# Engineering a nanobody against 6-carboxy-5,6,7,8-tetrahydropterin synthase

The target was 6-carboxy-5,6,7,8-tetrahydropterin synthase.

Target sequence: MSDNVPTVGLPPGSFTIGKSFSFEAGHQLPGLPIGHKCARGHGHSYRVEVILTCGTLAPPGFVTDFGDLSPFKDFIDEHLDHRNLHEVLPVEPTAELIAQYLAGWFLQHLEPALPGRLMAVCVYETATSWARFDVVRNA

Starting nanobody, numbered sequentially like the target rather than by an antibody scheme: EVQLVESGGGLVQPGGSLTLSCAASGFTFSSNLMAWYRQAPGKKRELVAFILRKGKAFYMDSVKGRFTISRDNAKNSVYLQMNSLRAEDTAVYYCAADDLRVLSTSWGQGTLVTVSS

All structures and effects on binding described here were computed, and none was tested by experiment.

## CDR2 and the middle of CDR3

The first variant carried L52I in the nanobody's CDR2 and scored far below its parent, the starting design. Leu52 had rested against Asp74, Phe75, Glu78 and His79 on a helical stretch of the target, whereas the isoleucine variant could not be placed with confidence. The two side chains are equal in size, but isoleucine branches next to the backbone, which suggests that shape mattered here.

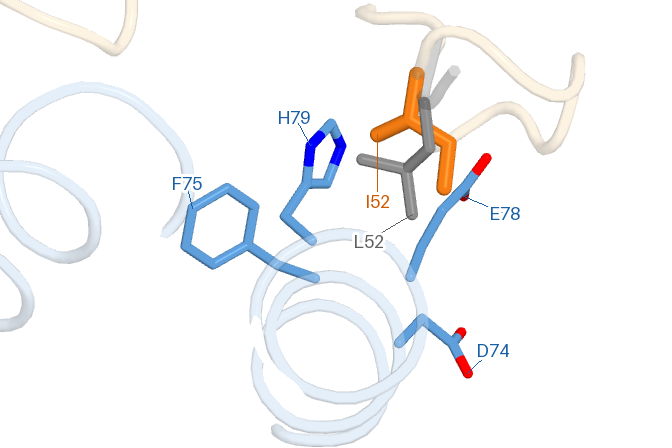
L52I beside target Asp74, Phe75, Glu78 and His79, with the old side chain in gray, the new one in orange and target residues in blue. Only one of the repeated predictions is pictured each time, with dashes for its possible hydrogen bonds; the discussion ignores those that don't recur across predictions.

F50Y, also in CDR2, made the nanobody far less likely to bind, by the model. The parent's Phe50 lay against target Trp105 and His109, and no reliable complex emerged with tyrosine. The only chemical difference is a hydroxyl group, which may have lacked room or a hydrogen-bonding partner.

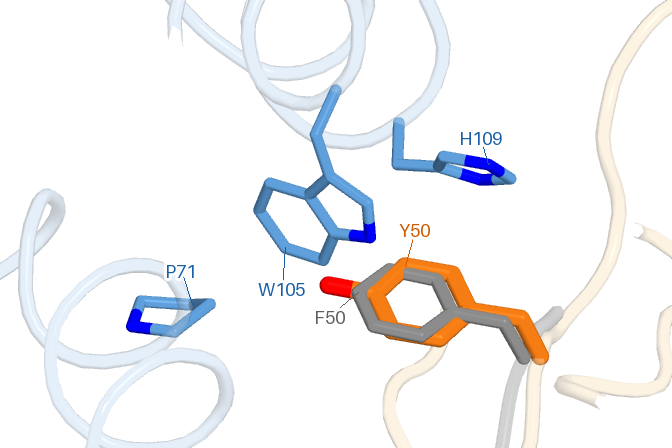
F50Y with target Pro71, Trp105 and His109.

With R53K in the same loop, the variant scored below the parent. Arg53 had hydrogen-bonded to the backbone of target Glu78, and it met target His79 through both packing and a backbone hydrogen bond. Lysine made only a backbone hydrogen bond to Glu78, and the neighboring Leu52 also lost touch with His79. Since the charge was unchanged, arginine's reach and its guanidinium group were probably what counted.

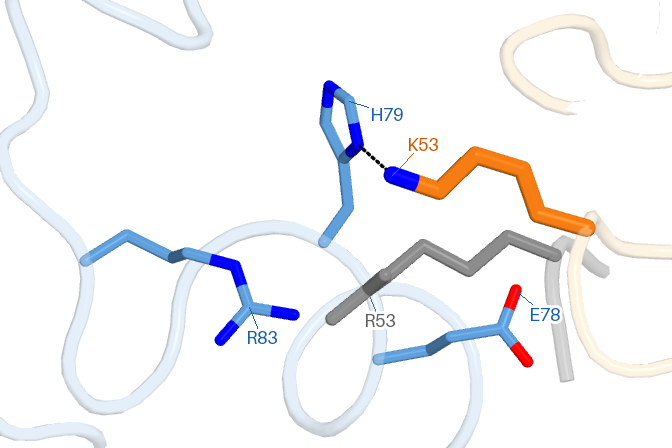
R53K with target Glu78, His79 and Arg83.

The CDR3 mutation L103D scored far below the parent. Leu103 had sat against Pro90, Val91 and Tyr101 of the target, and the aspartate variant had no dependable binding mode. A carboxylate is costly to remove from water, and this largely nonpolar patch presumably offered little in return.

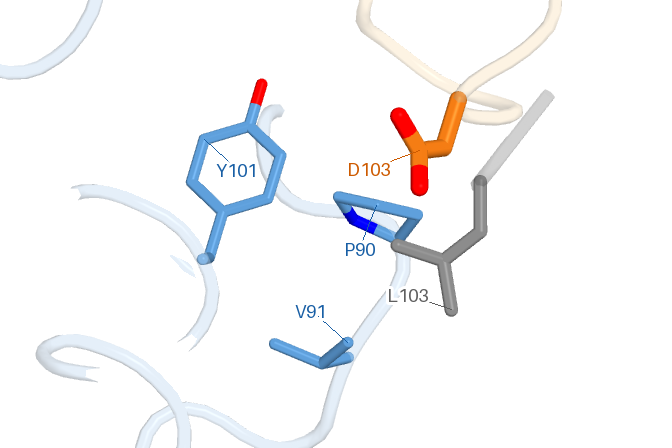
L103D with target Pro90, Val91 and Tyr101.

Back in CDR2, F50L gave a variant that the model judged much less likely to bind. Phenylalanine had packed against target Trp105 and His109, but with leucine the nanobody's position was uncertain. Together with F50Y, this suggested that the site called for a flat aromatic ring with no polar addition.

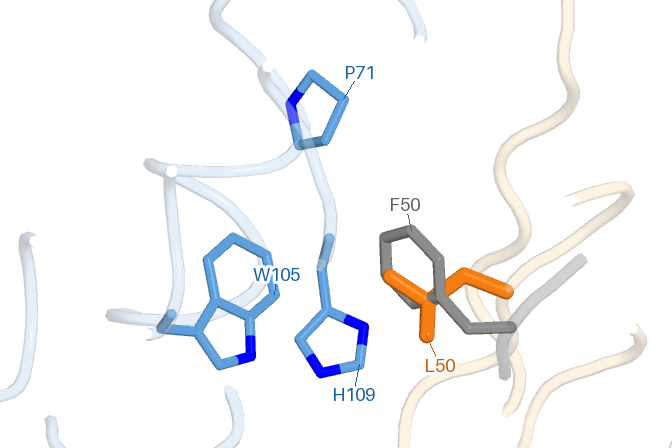
F50L with target Pro71, Trp105 and His109.

R101Y, in CDR3, put the variant far below the parent. The nanobody's Arg101 had lain against target Glu87 and Val88, and the mutant yielded no convincing complex. Although the parent showed no salt bridge here, a flexible, positive side chain may have suited the surroundings of Glu87 better than a rigid, neutral ring.

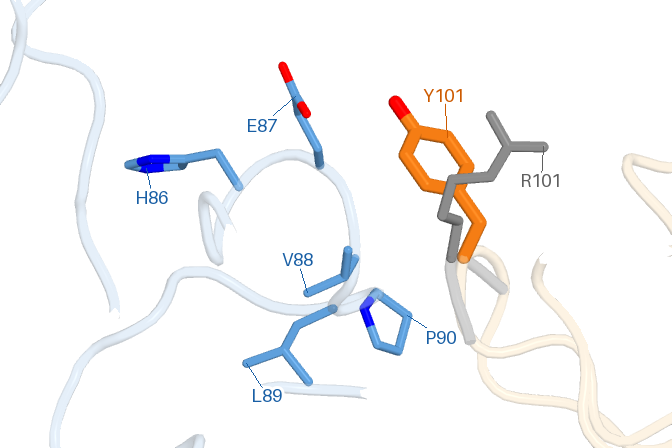
R101Y with the target segment from His86 to Pro90.

The model rated the CDR2 variant L52K far less likely to bind than the parent. It found no trustworthy arrangement to replace the one in which Leu52 met target Asp74, Phe75, Glu78 and His79. The two acidic residues might seem to invite a lysine, but this position also faced the ring of Phe75. Leucine's nonpolar fit was apparently worth more than a possible charge pair.

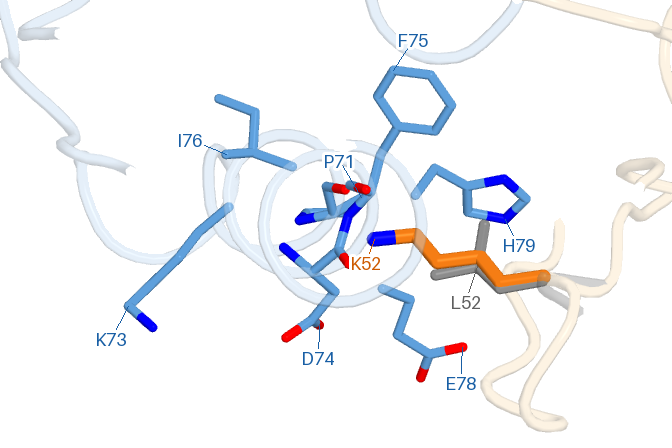
L52K, with the variant laid onto the parent's pose, among target residues including Asp74, Phe75, Glu78 and His79.

K56Y, further along CDR2, scored far below the parent. Lys56 had packed against target Asp74 and formed a salt bridge with it, while the tyrosine variant could not be positioned reliably. Tyrosine cannot supply a positive charge, so loss of the ion pair was a plausible cause.

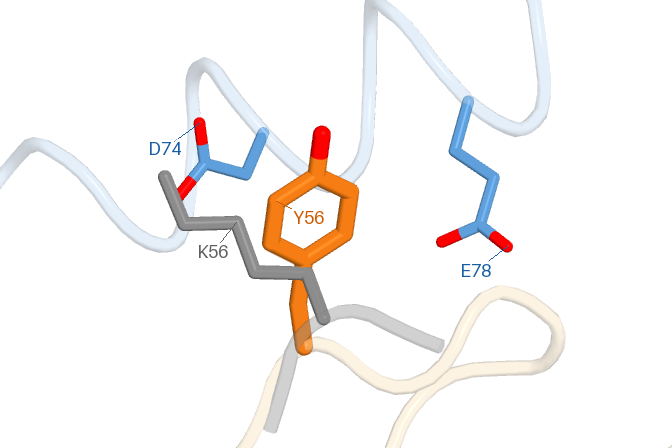
K56Y with target Asp74 and Glu78.

In CDR3, V102M left the nanobody less likely to bind, by the model. Valine and methionine alike only grazed target Pro90. Elsewhere, the nanobody's Arg101 gained a hydrogen bond to the backbone of target Glu87, but target His79 lost its packing with Leu52 and its backbone hydrogen bond with Arg53. The contact at position 102 did not explain the result, though the looser fit of CDR2 may have contributed.

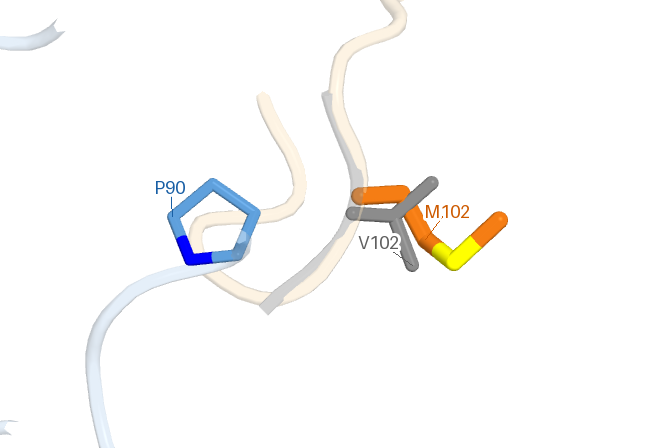
V102M with target Pro90.

## CDR1

The variant carrying L33F in CDR1 scored below the parent. Leu33 had touched target Phe75, Trp105 and His109, and phenylalanine kept these partners while also reaching His79. The contacts alone therefore did not account for the decline. The larger ring may have crowded the site, since touching more residues need not mean fitting them better.

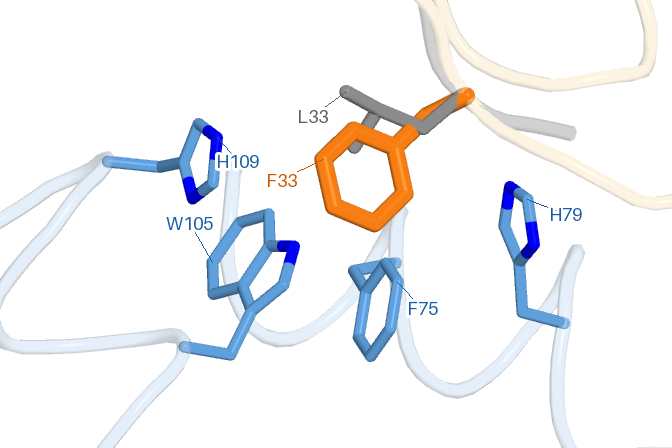
L33F with target Phe75, His79, Trp105 and His109.

At the same position, L33N made binding far less likely in the model. Leucine's packing against target Phe75, Trp105 and His109 gave way to an uncertain complex. Asparagine is close to leucine in size, but its polar amide was probably ill suited to these rings. Both mutations pointed to a preference for a medium-sized nonpolar residue, with extra bulk tolerated better than polarity.

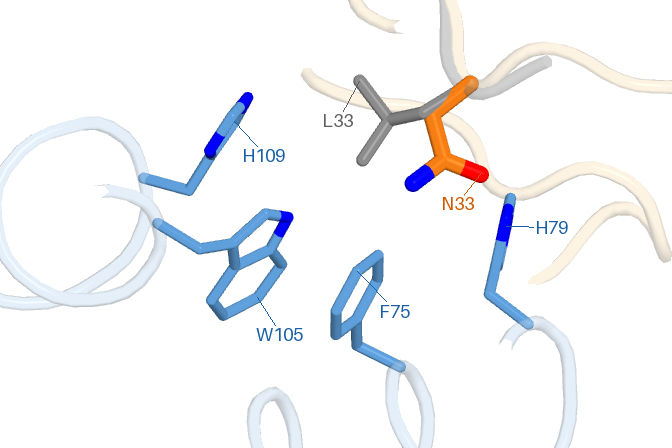
L33N, with the variant laid onto the parent's pose, beside target Phe75, His79, Trp105 and His109.

S31G, also in CDR1, scored below the parent, which was still the starting design. Ser31 had only brushed target His79, and glycine made no lasting contact. The nanobody gained backbone hydrogen bonds from Arg53 to target Glu78 and from Leu100 to target Tyr101, but Leu52 and Arg53 both let go of His79. Glycine's flexibility may have allowed the neighboring loops to shift. As with R53K and V102M, reduced contact with His79 accompanied a poorer prediction.

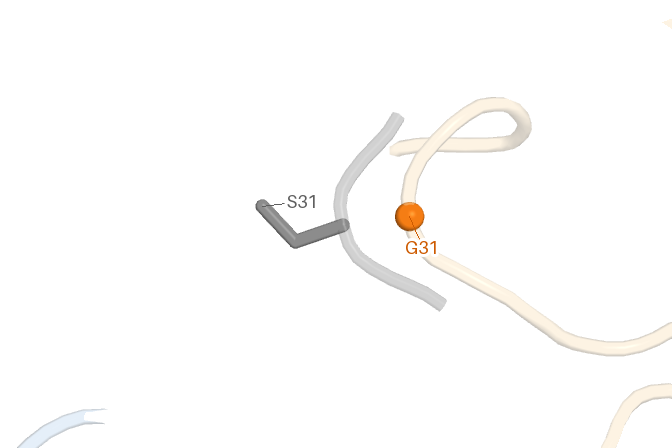
S31G, with no target residue near enough to be drawn.

## The ends of CDR3 and the center of CDR2

T105S, at the end of CDR3, scored above the starting design and became the new parent. The nanobody's Thr105 had hydrogen-bonded to target Gln108, whereas serine had no persistent contact with the target. Meanwhile, Leu100 in the same loop gained packing against target Tyr101. Removing threonine's methyl group may have let CDR3 settle differently, with a benefit that outweighed the lost hydrogen bond.

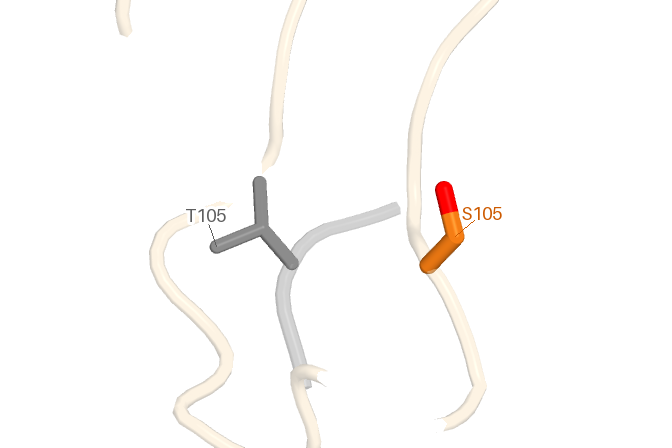
T105S, with the old nanobody laid onto the new pose and no target residue near enough to be drawn.

Added to this parent, the CDR2 mutation L52F made the nanobody much less likely to bind, by the model. Phenylalanine kept leucine's contacts with target Asp74, Phe75 and Glu78 but exchanged His79 for Trp105. The nanobody also lost the backbone hydrogen bond from Arg53 to His79, the packing of Phe58 against Asp74, and the hydrogen bond from framework Tyr37 to Gln108. The bulkier ring seemed to disturb the wider interface. Leucine had now been preferred over an isomer, a charged residue and an aromatic one.

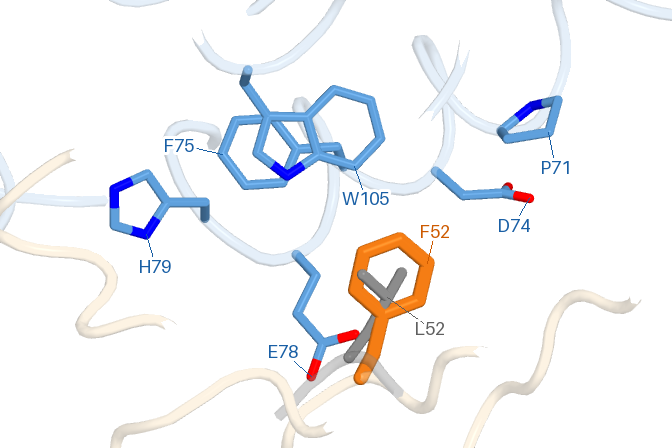
L52F with target Pro71, Asp74, Phe75, Glu78, His79 and Trp105.

One position along, R53L scored far below the parent. Leucine still packed against target His79 and removed a positive charge from the vicinity of target Arg83, but the hydrogen bonds to Glu78 and His79 disappeared. So did the nanobody's contacts from Tyr37 to Gln108, Leu100 to Tyr101 and Arg101 to Pro90. Read alongside R53K, this implied that arginine's hydrogen bonding outweighed any repulsion from Arg83.

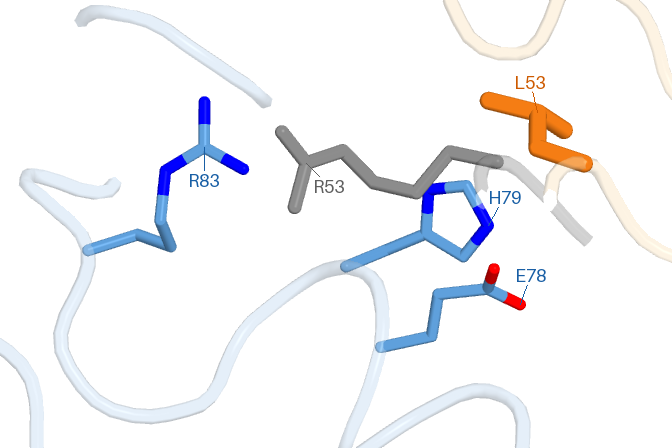
R53L with target Glu78, His79 and Arg83.

D98T, near the start of CDR3, scored about level with the parent and was not carried forward. Both aspartate and threonine packed against target His109. The nanobody's Arg53 switched its backbone hydrogen bond from target His79 to Glu78, Arg101 gained a hydrogen bond to the backbone of target Glu87, and Leu103 reached target Gly104. In the framework, Tyr37 lost its bond to target Gln108 and Leu47 its packing against His109. These gains and losses appeared to cancel.

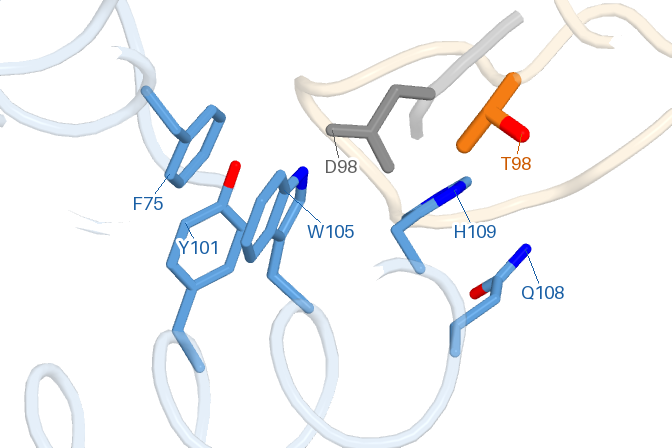
D98T with target Phe75, Tyr101, Trp105, Gln108 and His109.

The adjacent CDR3 mutation D99K made the nanobody more likely to bind, by the model, and was retained. Asp99 had made no stable contact, whereas lysine packed against target Val88 and Pro90 and hydrogen-bonded to the backbone of Glu87. The nanobody's Asp98 also gained a hydrogen bond to target Tyr101, although Leu100 lost its packing there and Arg101 its packing against Pro90. Lysine's length probably let it reach a surface that aspartate could not. Reversing the charge near Glu87 may have helped too, though no salt bridge was seen.

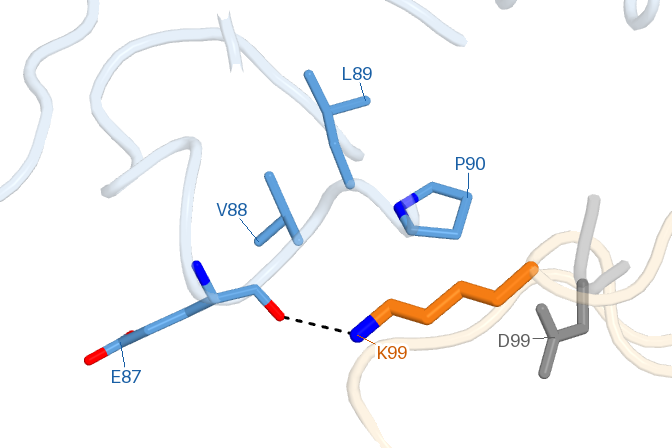
D99K with target Glu87, Val88, Leu89 and Pro90.

## The whole interface

The best design combined T105S and D99K. It scored far above the starting nanobody, and its interface was predicted with confidence.

Final sequence: EVQLVESGGGLVQPGGSLTLSCAASGFTFSSNLMAWYRQAPGKKRELVAFILRKGKAFYMDSVKGRFTISRDNAKNSVYLQMNSLRAEDTAVYYCAADKLRVLSSSWGQGTLVTVSS

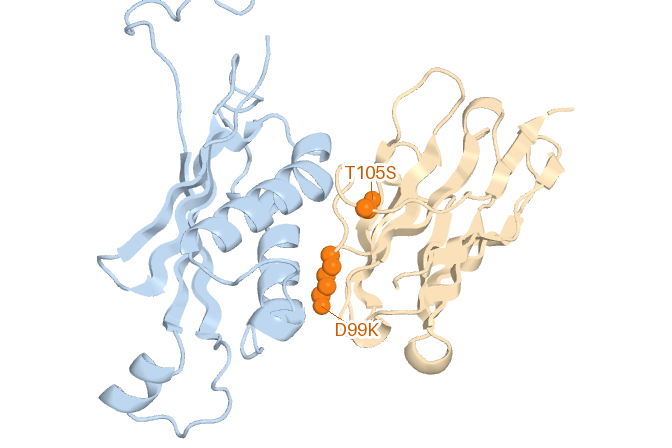
The final complex, with the target in pale blue, the nanobody in pale orange and the side chains introduced by D99K and T105S as orange spheres.

The predictions favored a binder with closely fitted nonpolar side chains against the target's helices. Leu33 met target Phe75, Trp105 and His109, the unsubstituted ring of Phe50 met Trp105 and His109, and Leu52 met Asp74, Phe75, Glu78 and His79. Around this core, the model preferred long, positive side chains on the binder: Arg53 beside target Glu78 and His79, Lys56 paired with target Asp74, and Lys99 reaching target Glu87, Val88 and Pro90. The binder's Tyr37, Leu47 and Phe58 also took part in the interface, but were never varied.

Elsewhere in CDR3, the predictions favored serine over threonine at position 105, and accepted either aspartate or threonine at 98 before Lys99 was introduced. In the starting design, they preferred arginine to tyrosine at 101 and nonpolar leucine to aspartate at 103. The changes to avoid, by the model, were new bulk, polarity or shape at binder positions 33, 50 and 52, replacement of Arg53, and loss of the salt bridge from Lys56. Even peripheral mutations such as S31G and V102M were disfavored, and both came with a loosening of CDR2 from target His79.